Swaps in a 77-residue minibinder against glutamate-ammonia-ligase adenylyltransferase

The target was glutamate-ammonia-ligase adenylyltransferase from Enterobacteriaceae, possibly just one domain of it.

Target sequence: MLAFSDFVQESISANPDWLAELENAPPQADEWRHYAGWLQTALEDVADEATLMRVLRQFRRRVMVRIAWAQALELVSEESTLQQLSELAQTLIVAARDWLYAACCKEWGTPCSEEGVPQPLLILGMGKLGGCELKLLLRH

Starting binder sequence: GLSDSLYDNDIENIIEFLKEGKPADVLGVKFPIITLPEGVDDEDVEVLDIDISKSSAVVIYRDRRTNKTYRFSKTYN

In silico complex, binder last:
């Protein structure tokens, strides 16, 4: 515990169950495949943007603790750490995009994105070692 | 590294990115929004080069279907 950063120690102090989770189900290099599903569960019934941001911040912190824990204990390679950070960034952006789009449609009716939305859009994710395959296409 | 990202204010940056279209740097990943030319599908896009700063983005890409190369360039306020 004391060998970990202040970030990990503070996070576990505020969320004691996270320590048990780390010990009972240690981080795996490929767990990023589950980020979207985990976040979708956390976002159920989120009704406003302030709550969205709070849930996204908590999810980011929870996963960052897992990433930092795995790195400190050398459970995953540096390449896996970089992939997990990239996948976390993509997951957060996609979830925020999907929530904001759905909120817009609920308020204004479907389809909502066509008014004032220009030509098709592409969101590119590029890391230090290369790009990600995150794409956002808005149709008119 | 990892320690550089631990306390970043990424969620606010993500919301601003999605609402305002400015580039974002989230966990070491840079995200530009690119408007594709009519007739170019995102599934056919191959990125050849990308250079993103706080004030600008330049992306060179190719449409795999036509083999045409494009340059996206934008300066932000």
């Amino acid at each position: 515990m004391l060998a970990f950063s202040d970030f990990v120690q503070e996070s576990i102090s505020a969320n004691p169950d996270w320590l048990a989770e780390l010990e009972n189900a240690p981080p795996q290099a490929d767990e990023w495949r589950h980020y979207a599903g985990w976040l979708q569960t956390a976002l159920e019934d989120v009704a406003d943007e302030a709550t969205l941001m709070r849930v996204l911040r908590q999810f980011r912190r929870r996963v960052m603790v897992r990433i930092a824990w795995a790195q400190a204990l050398e459970l995953v390679s540096e390449e896996s750490t970089l992939q997990q950070l990239s996948e976390l960034a993509q997951t957060l952006i996609v979830a925020a995009r999907d929530w904001l789009y759905a909120a817009c449609c609920k308020e204004w009716g479907t389809p909502c994105s066509e008014e004032g939305v220009p030509q098709p859009l592409l969101i590119l994710g590029m890391g230090k070692l290369g790009g990600c395959e995150l794409k956002l296409l808005l149709r008119h | 590294g990892l320690s550089d990202s631990l306390y970043d204010n990424d969620i606010e940056n993500i919301i601003e990115f999605l609402k305002e279209g400015k580039p974002a740097d989230v966990l070491g990943v840079k995200f530009p929004i690119i408007t594709l030319p009519e007739g170019v599908d995102d599934e056919d896009v191959e990125v050849l080069d990308i250079d993103i700063s706080k004030s600008s983005a330049v992306v060179i890409y190719r449409d795999r279907r036509t083999n045409k190369t494009y340059r996206f360039s934008k300066t932000y306020n």

All structures and binding outcomes here came from computation, and none was measured.

Round 1. The K30M variant was predicted to lose much of its affinity relative to the starting design, which stayed the baseline. K30, in the binder's second strand, had formed a backbone hydrogen bond with target M126. With methionine there, no reliable complex emerged. That bond did not involve the lysine side chain, so the contacts left the loss unexplained.

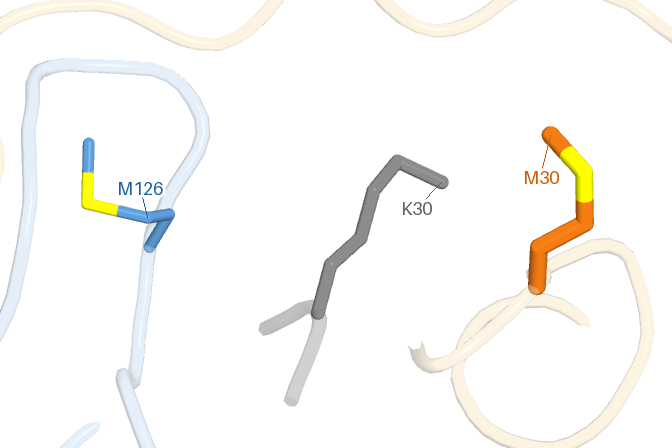
K30M near target M126, with the variant laid onto the earlier pose; in close-ups the old side chain is gray, the new one orange and target residues blue. Here and below, any dashes link polar atoms that lie close in one sampled model; a bond that most other predictions lack is treated as absent in the text.

Round 2. The predicted affinity conferred by V29L roughly equaled that of the baseline, and the swap was not kept. Binder V29, also in strand 2, had rested against target S86, A89 and G125. The longer leucine kept S86 but traded the others for M126 and G127. Binder L27 lost target L85, and binder R64 came near the like-charged target K135. The extra carbon seemed to move the packing without improving it.

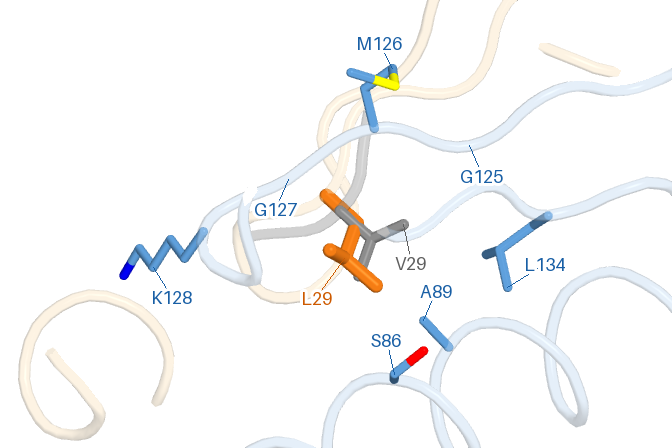
V29L with target S86, A89, G125, M126 and G127.

Round 3. Computed scoring of I50M placed it above the baseline, and it became the new baseline. In the binder's third strand, I50 had touched only target M126, whereas methionine also reached target L124 and C132. Binder V47 gained C132 too, and binder T35 met target L121. A longer, flexible, unbranched side chain probably covered this hydrophobic patch better.

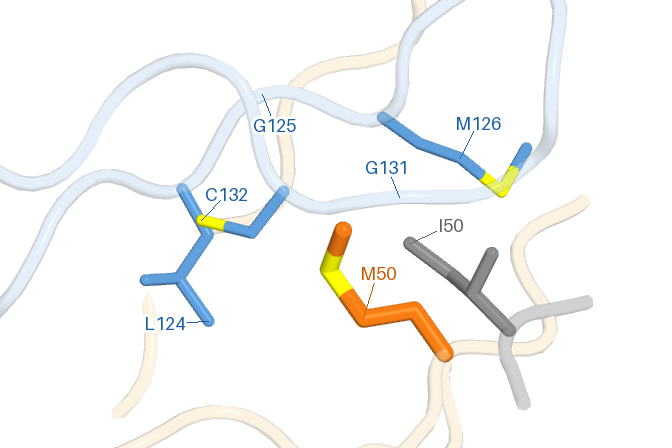
I50M with target L124, M126 and C132.

Round 4. The binder with F31Q was a much weaker predicted hit than the baseline. The ring of binder F31, in strand 2, had lain among target A89, Q90, I93, G125 and L134, where a helix met a strand. The glutamine variant could not be docked with confidence. A polar amide was presumably a poor substitute for a broad aromatic face in this mostly nonpolar site.

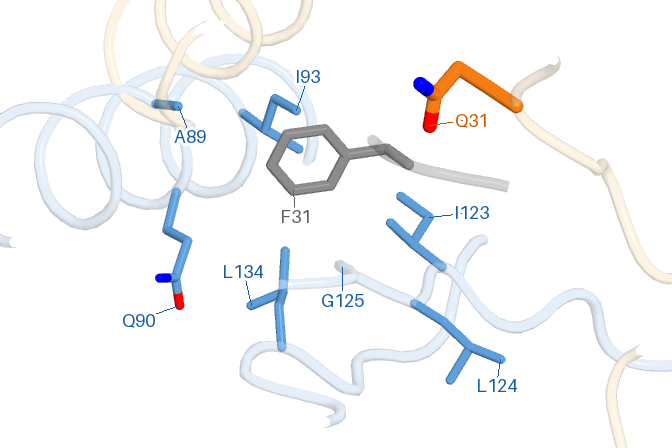
F31Q laid onto the earlier pose, with target A89, Q90, I93, G125 and L134.

Round 5. The D42E variant was expected to lose affinity sharply. Binder D42, in the loop before strand 3, had leaned on target L137, while glutamate only grazed target P120. Binder L36 lost its backbone hydrogen bond to P120, and the T35 and V47 contacts gained in round 3 disappeared. With the charge unchanged, the added length was the likely trouble, perhaps because it displaced the loop.

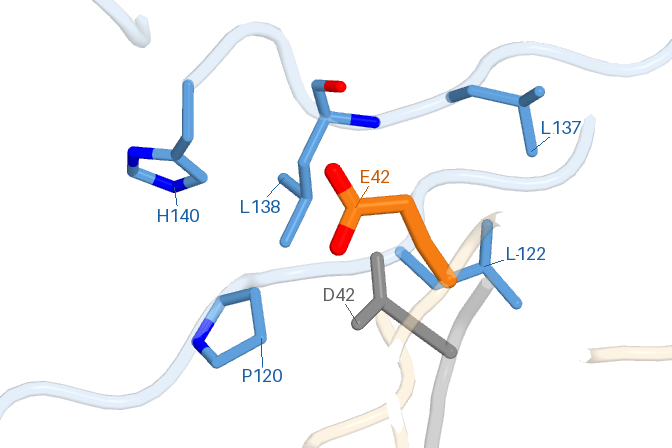
D42E with target P120, L122 and L137.

Round 6. The modelled affinity conferred by L18V trailed that of the baseline. L18, in the binder's second helix, had contacted target A96, R97 and L100, and valine kept the last two. Binder K19 picked up target L100, but binder V47 lost target C132. Valine may have given up leucine's reach while remaining bulky close to the backbone.

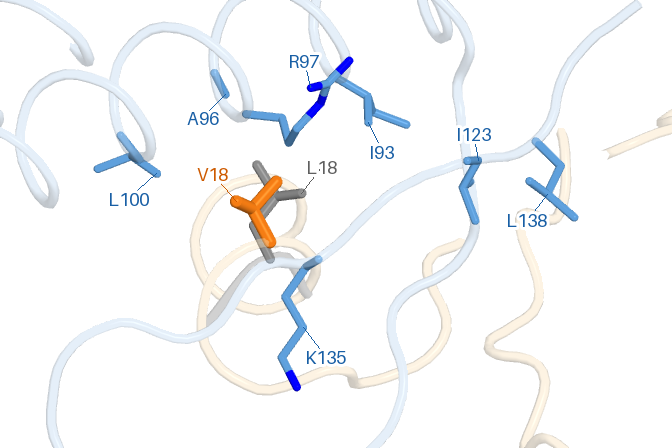
L18V with target A96, R97 and L100.

Round 7. Computed scoring of I33R placed it below the baseline. Binder I33, in strand 2, had nestled against target L121, I123 and L138, whereas arginine found no lasting partner. The backbone hydrogen bonds on either side also went, from binder P32 to target L124 and from binder I34 to target L122. A charge facing this hydrophobic surface appeared to pry the paired strands apart.

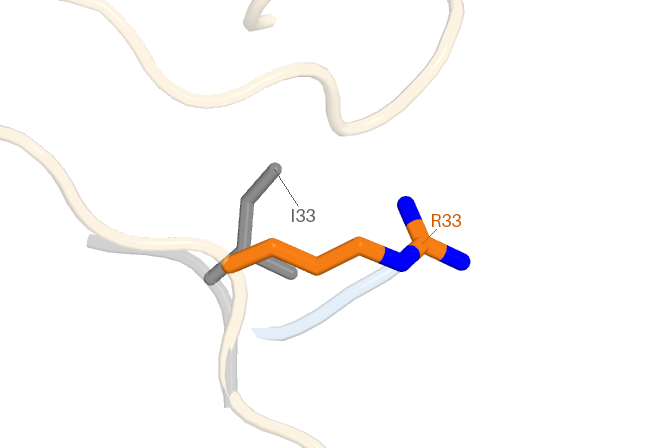
I33R, with the old binder laid onto the new pose and no target residue close enough to be drawn.

Round 8. The binder with L6I was predicted to be a far weaker hit than the baseline. L6, in the binder's first helix, had touched target F7 and hydrogen-bonded through the backbone to target R60. Isoleucine kept F7 but lost that bond. Neighboring binder Y7 lost its packing against target F7 and its hydrogen bonds to the F7 backbone and target E10. Branching next to the backbone may have distorted the helix end that positioned the tyrosine.

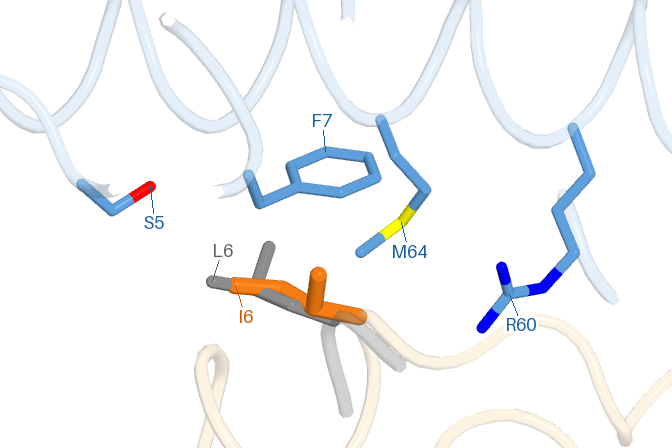
L6I with target S5, F7, R60 and M64.

Round 9. The variant with L2Y and M50V was predicted to lose a great deal of affinity. Binder L2, in helix 1, had sat against target I67, A68, Q71 and L85, and binder M50 had covered target L124, M126 and C132. No trustworthy pose remained. Tyrosine might have crowded the first site and valine fallen short of the second, but their effects could not be separated.

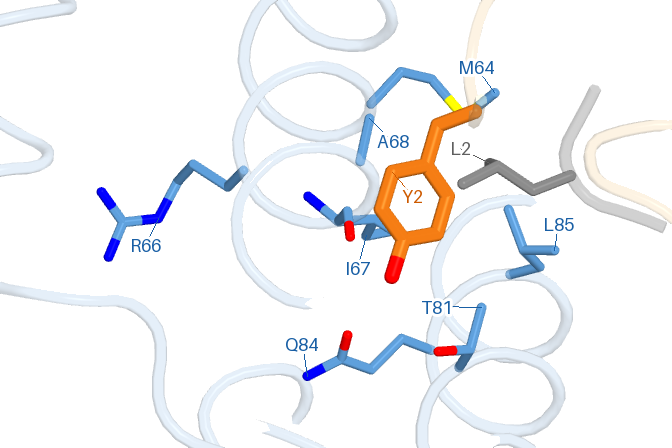
L2Y laid onto the earlier pose, with target M64, I67, A68 and L85.

Round 10. The computed affinity conferred by I11T fell short of the baseline's. Binder I11, in helix 2, had fitted among target M53, L56, R57 and L92, and threonine held only L56 and R57. Binder L27 also lost target L85, and binder V29 lost target G125. The smaller, polar side chain probably underfilled a hydrophobic pocket.

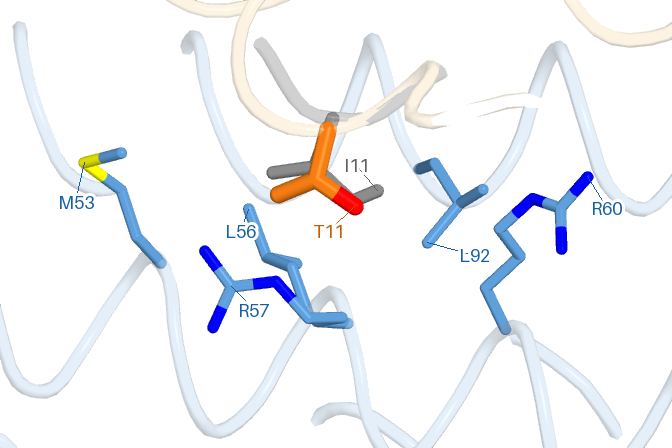
I11T with target M53, L56, R57 and L92.

Round 11. Computed scoring of L6Y with L27P placed the pair far below the baseline. Binder L6 had engaged target F7 and R60, while binder L27, in the loop before strand 2, had lodged against target M64, L85, L88 and A89. The variant had no dependable placement. Proline would have shortened that hydrophobic anchor and stiffened the loop, and tyrosine added bulk, so either could have been responsible.

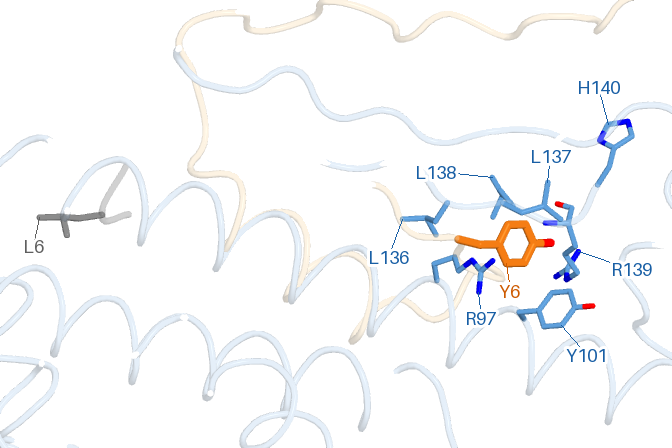
L6Y laid onto the earlier pose, with target R97, Y101 and L136 through H140.

Round 12. The binder with K30L was a much weaker modelled hit than the baseline. As in round 1, the backbone bond from binder K30 to target M126 gave way to an uncertain complex. The contacts again offered no explanation. Since both replacements were hydrophobic, lysine's charge or polarity may have mattered to the binder's own fold.

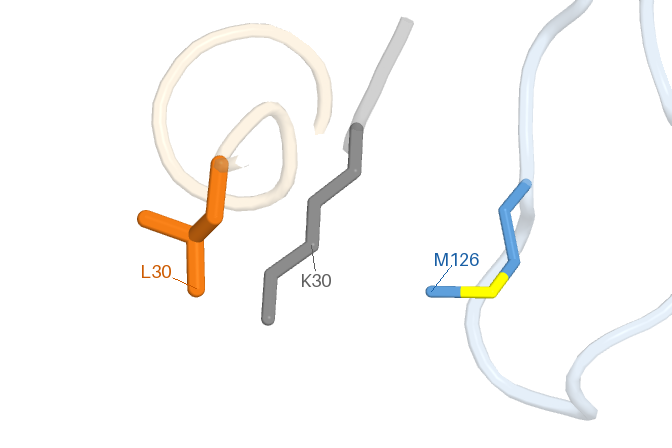
K30L laid onto the earlier pose, with target M126.

Round 13. The variant with L2H and I34S was expected to lose affinity heavily. Binder L2 had occupied the site around target I67 and L85. Binder I34, in strand 2, had lain across target L122 and L124 and bonded to the L122 backbone. No convincing complex was found. Both swaps put polar groups on largely nonpolar surfaces, a plausible cause, though neither was tested alone.

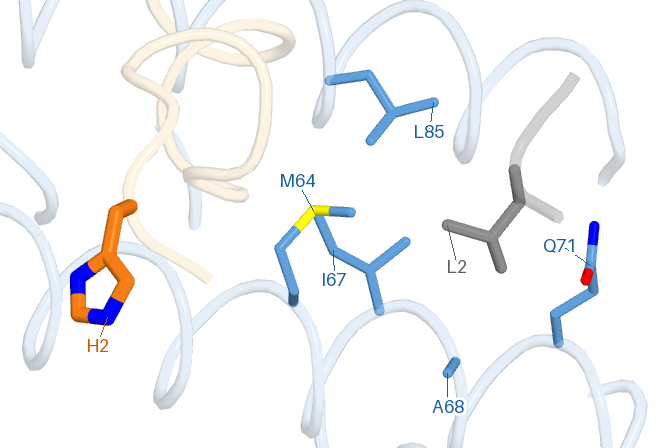
L2H laid onto the earlier pose, with target I67, A68, Q71 and L85.

Round 14. The predicted affinity conferred by L18G exceeded that of the baseline, and the swap was carried forward alongside I50M. Glycine gave up the binder leucine's packing against target A96, R97 and L100 but formed a backbone hydrogen bond to R97. Binder I15 gained target L52 and L100, and binder K19 also reached L100. In exchange, binder I11 lost target L92, and binder T35 lost target Q119 and L121. Removing the side chain may have let helix 2 settle closer, which the still bulky valine of round 6 would not have allowed.

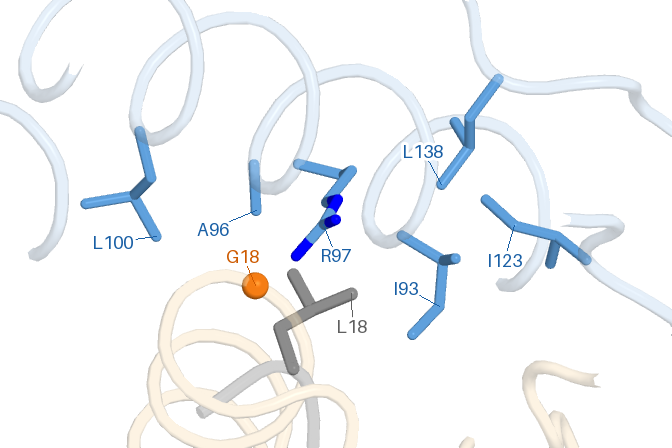
L18G with target I93, A96, R97 and L100.

Round 15. Computed scoring of E43R put it below the baseline. Binder E43, in the loop before strand 3, had only brushed target K135, and arginine made no persistent contact. Binder D42 and V45 lost their backbone hydrogen bonds to K135, and D42 also left target L137, although binder D8 gained target R60. Reversing the charge beside a target lysine probably pushed the loop away.

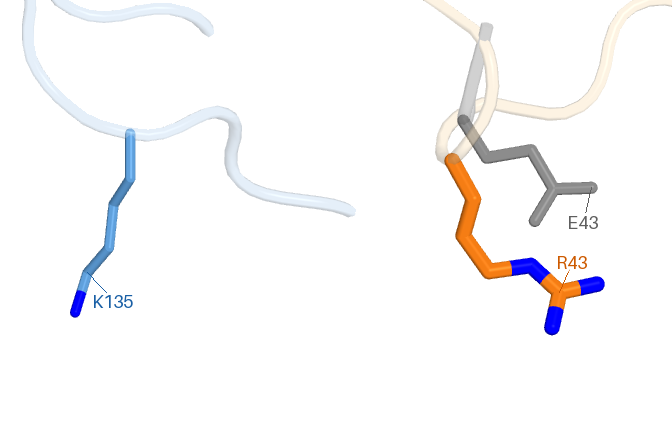
E43R with target K135.

Round 16. The binder with V45A was predicted to be a far weaker hit than the baseline. Binder V45, in strand 3, had pressed against target L122 and K135, with a backbone hydrogen bond to the latter. Alanine held neither, and the binder shifted on the target. Binder F17 lost target I123, binder V29 lost target G125, and binder K30 lost its bond to target M126. Valine's bulk, or its preference for strands, may have kept the sheet in place.

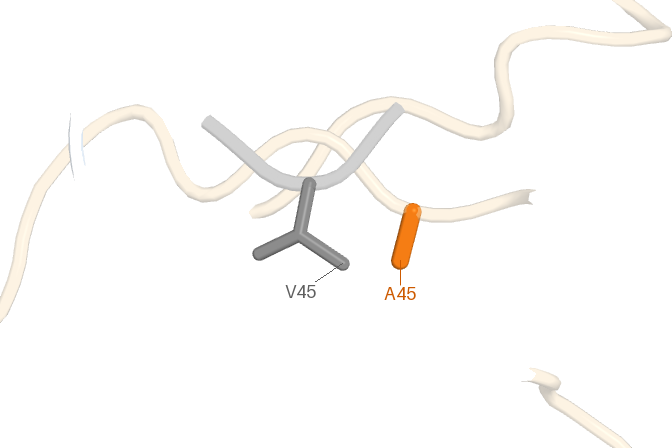
V45A, with the old binder laid onto the new pose and no target residue close enough to be drawn.

Round 17. The variant with K30S and F31L was predicted to suffer a large loss of affinity. These strand 2 neighbors had supplied the binder's backbone bond to target M126 and its ring against target A89, Q90, I93, G125 and L134. The complex could no longer be modelled with confidence. Both positions had already proved sensitive, and this round could not divide the loss between them.

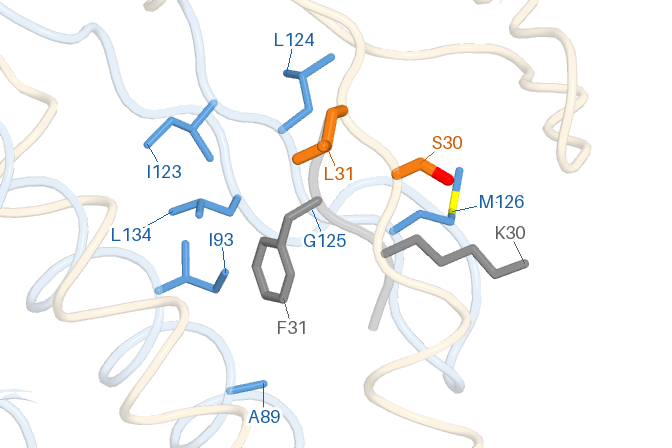
K30S and F31L laid onto the earlier pose, with target A89, I93, G125, M126 and L134.

Round 18. The modelled affinity conferred by S5L with P32V surpassed that of the baseline, and both swaps were kept. In helix 1, binder L5 retained serine's backbone hydrogen bond to target R60 and added hydrophobic contact with target L85. In strand 2, binder V32 retained the backbone bond to target L124 but lost proline's packing there. Binder V45 also stopped leaning on target K135. The new leucine contact could have helped, as could valine's better fit to a strand, but neither swap was isolated.

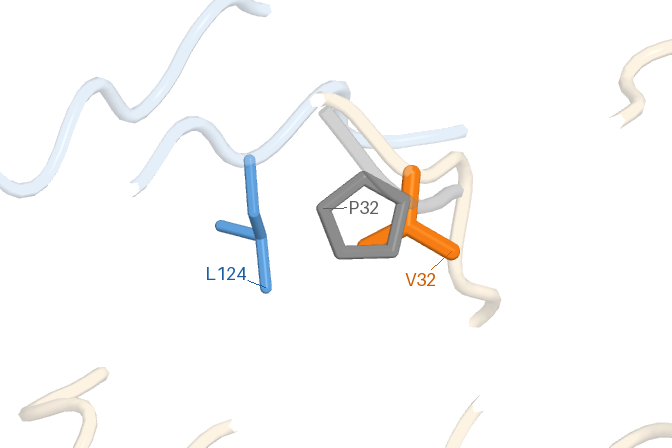
P32V with target L124.

Round 19. Computed scoring of F31L placed it far below the baseline, which stood. Binder F31 had spanned target A89, Q90, I93, G125 and L136, whereas leucine reached only I93. Binder V47 and M50 gained target C132, but binder L6, K19 and V26 lost contacts with target M64, E49 and I93, respectively. Taken with F31Q, this suggested that the site needed the ring's size and shape as well as its hydrophobicity.

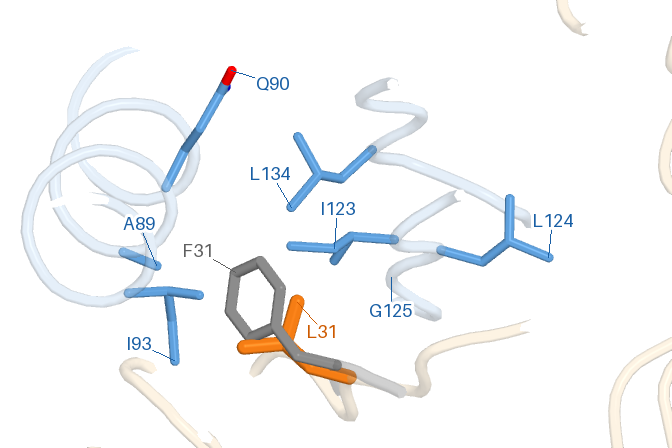
F31L with target A89, Q90, I93 and G125.

The best design was that of round 18, carrying S5L, L18G, P32V and I50M. It was predicted to bind far better than the starting design, and its interface was modelled with confidence.

Final binder sequence: GLSDLLYDNDIENIIEFGKEGKPADVLGVKFVIITLPEGVDDEDVEVLDMDISKSSAVVIYRDRRTNKTYRFSKTYN

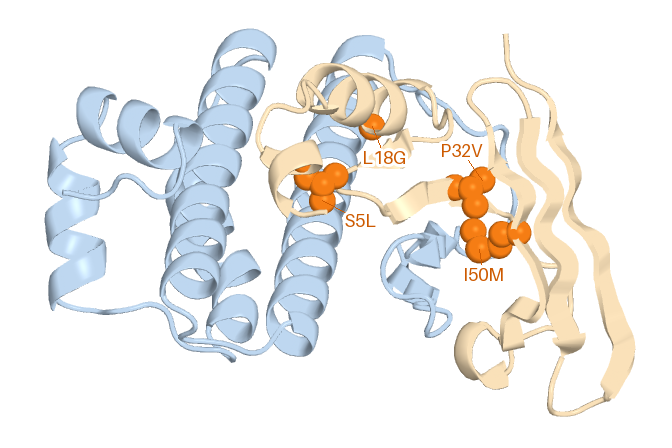
The whole final complex, with the target pale blue, the binder pale orange and the side chains that differ from the start as orange spheres.

The predictions favored a binder whose second strand paired with the target's, through backbone bonds from binder positions 30, 32 and 34 to target M126, L124 and L122. Along that strand they favored phenylalanine at 31 against target A89 and I93, a hydrophobic isoleucine at 33 near target L121 and, for unclear reasons, lysine at 30. Binder position 29 accepted valine or leucine. In strand 3, methionine at 50 was preferred over target L124 and M126, and valine was preferred to alanine at 45.

Against the target's helices, the models favored leucine at binder position 6, with binder Y7 bonded to target F7 and E10, and isoleucine at 11 beside target M53 and L56. Glycine at 18 did best opposite target R97. Binder L2, L27 and I34 made hydrophobic contacts but were changed only in paired swaps, and L5 and V32 were likewise supported only as a pair. Salt bridges joined binder D10, K19 and D42 to target R60, E49 and R139, respectively.

The predictions disfavored polar or charged side chains at binder positions 11, 31 and 33, hydrophobic replacements for K30, smaller residues at 31 and 45, and a branch next to the backbone at 6 or 18. In the binder loop near target K135, they argued against lengthening D42 or making position 43 positive.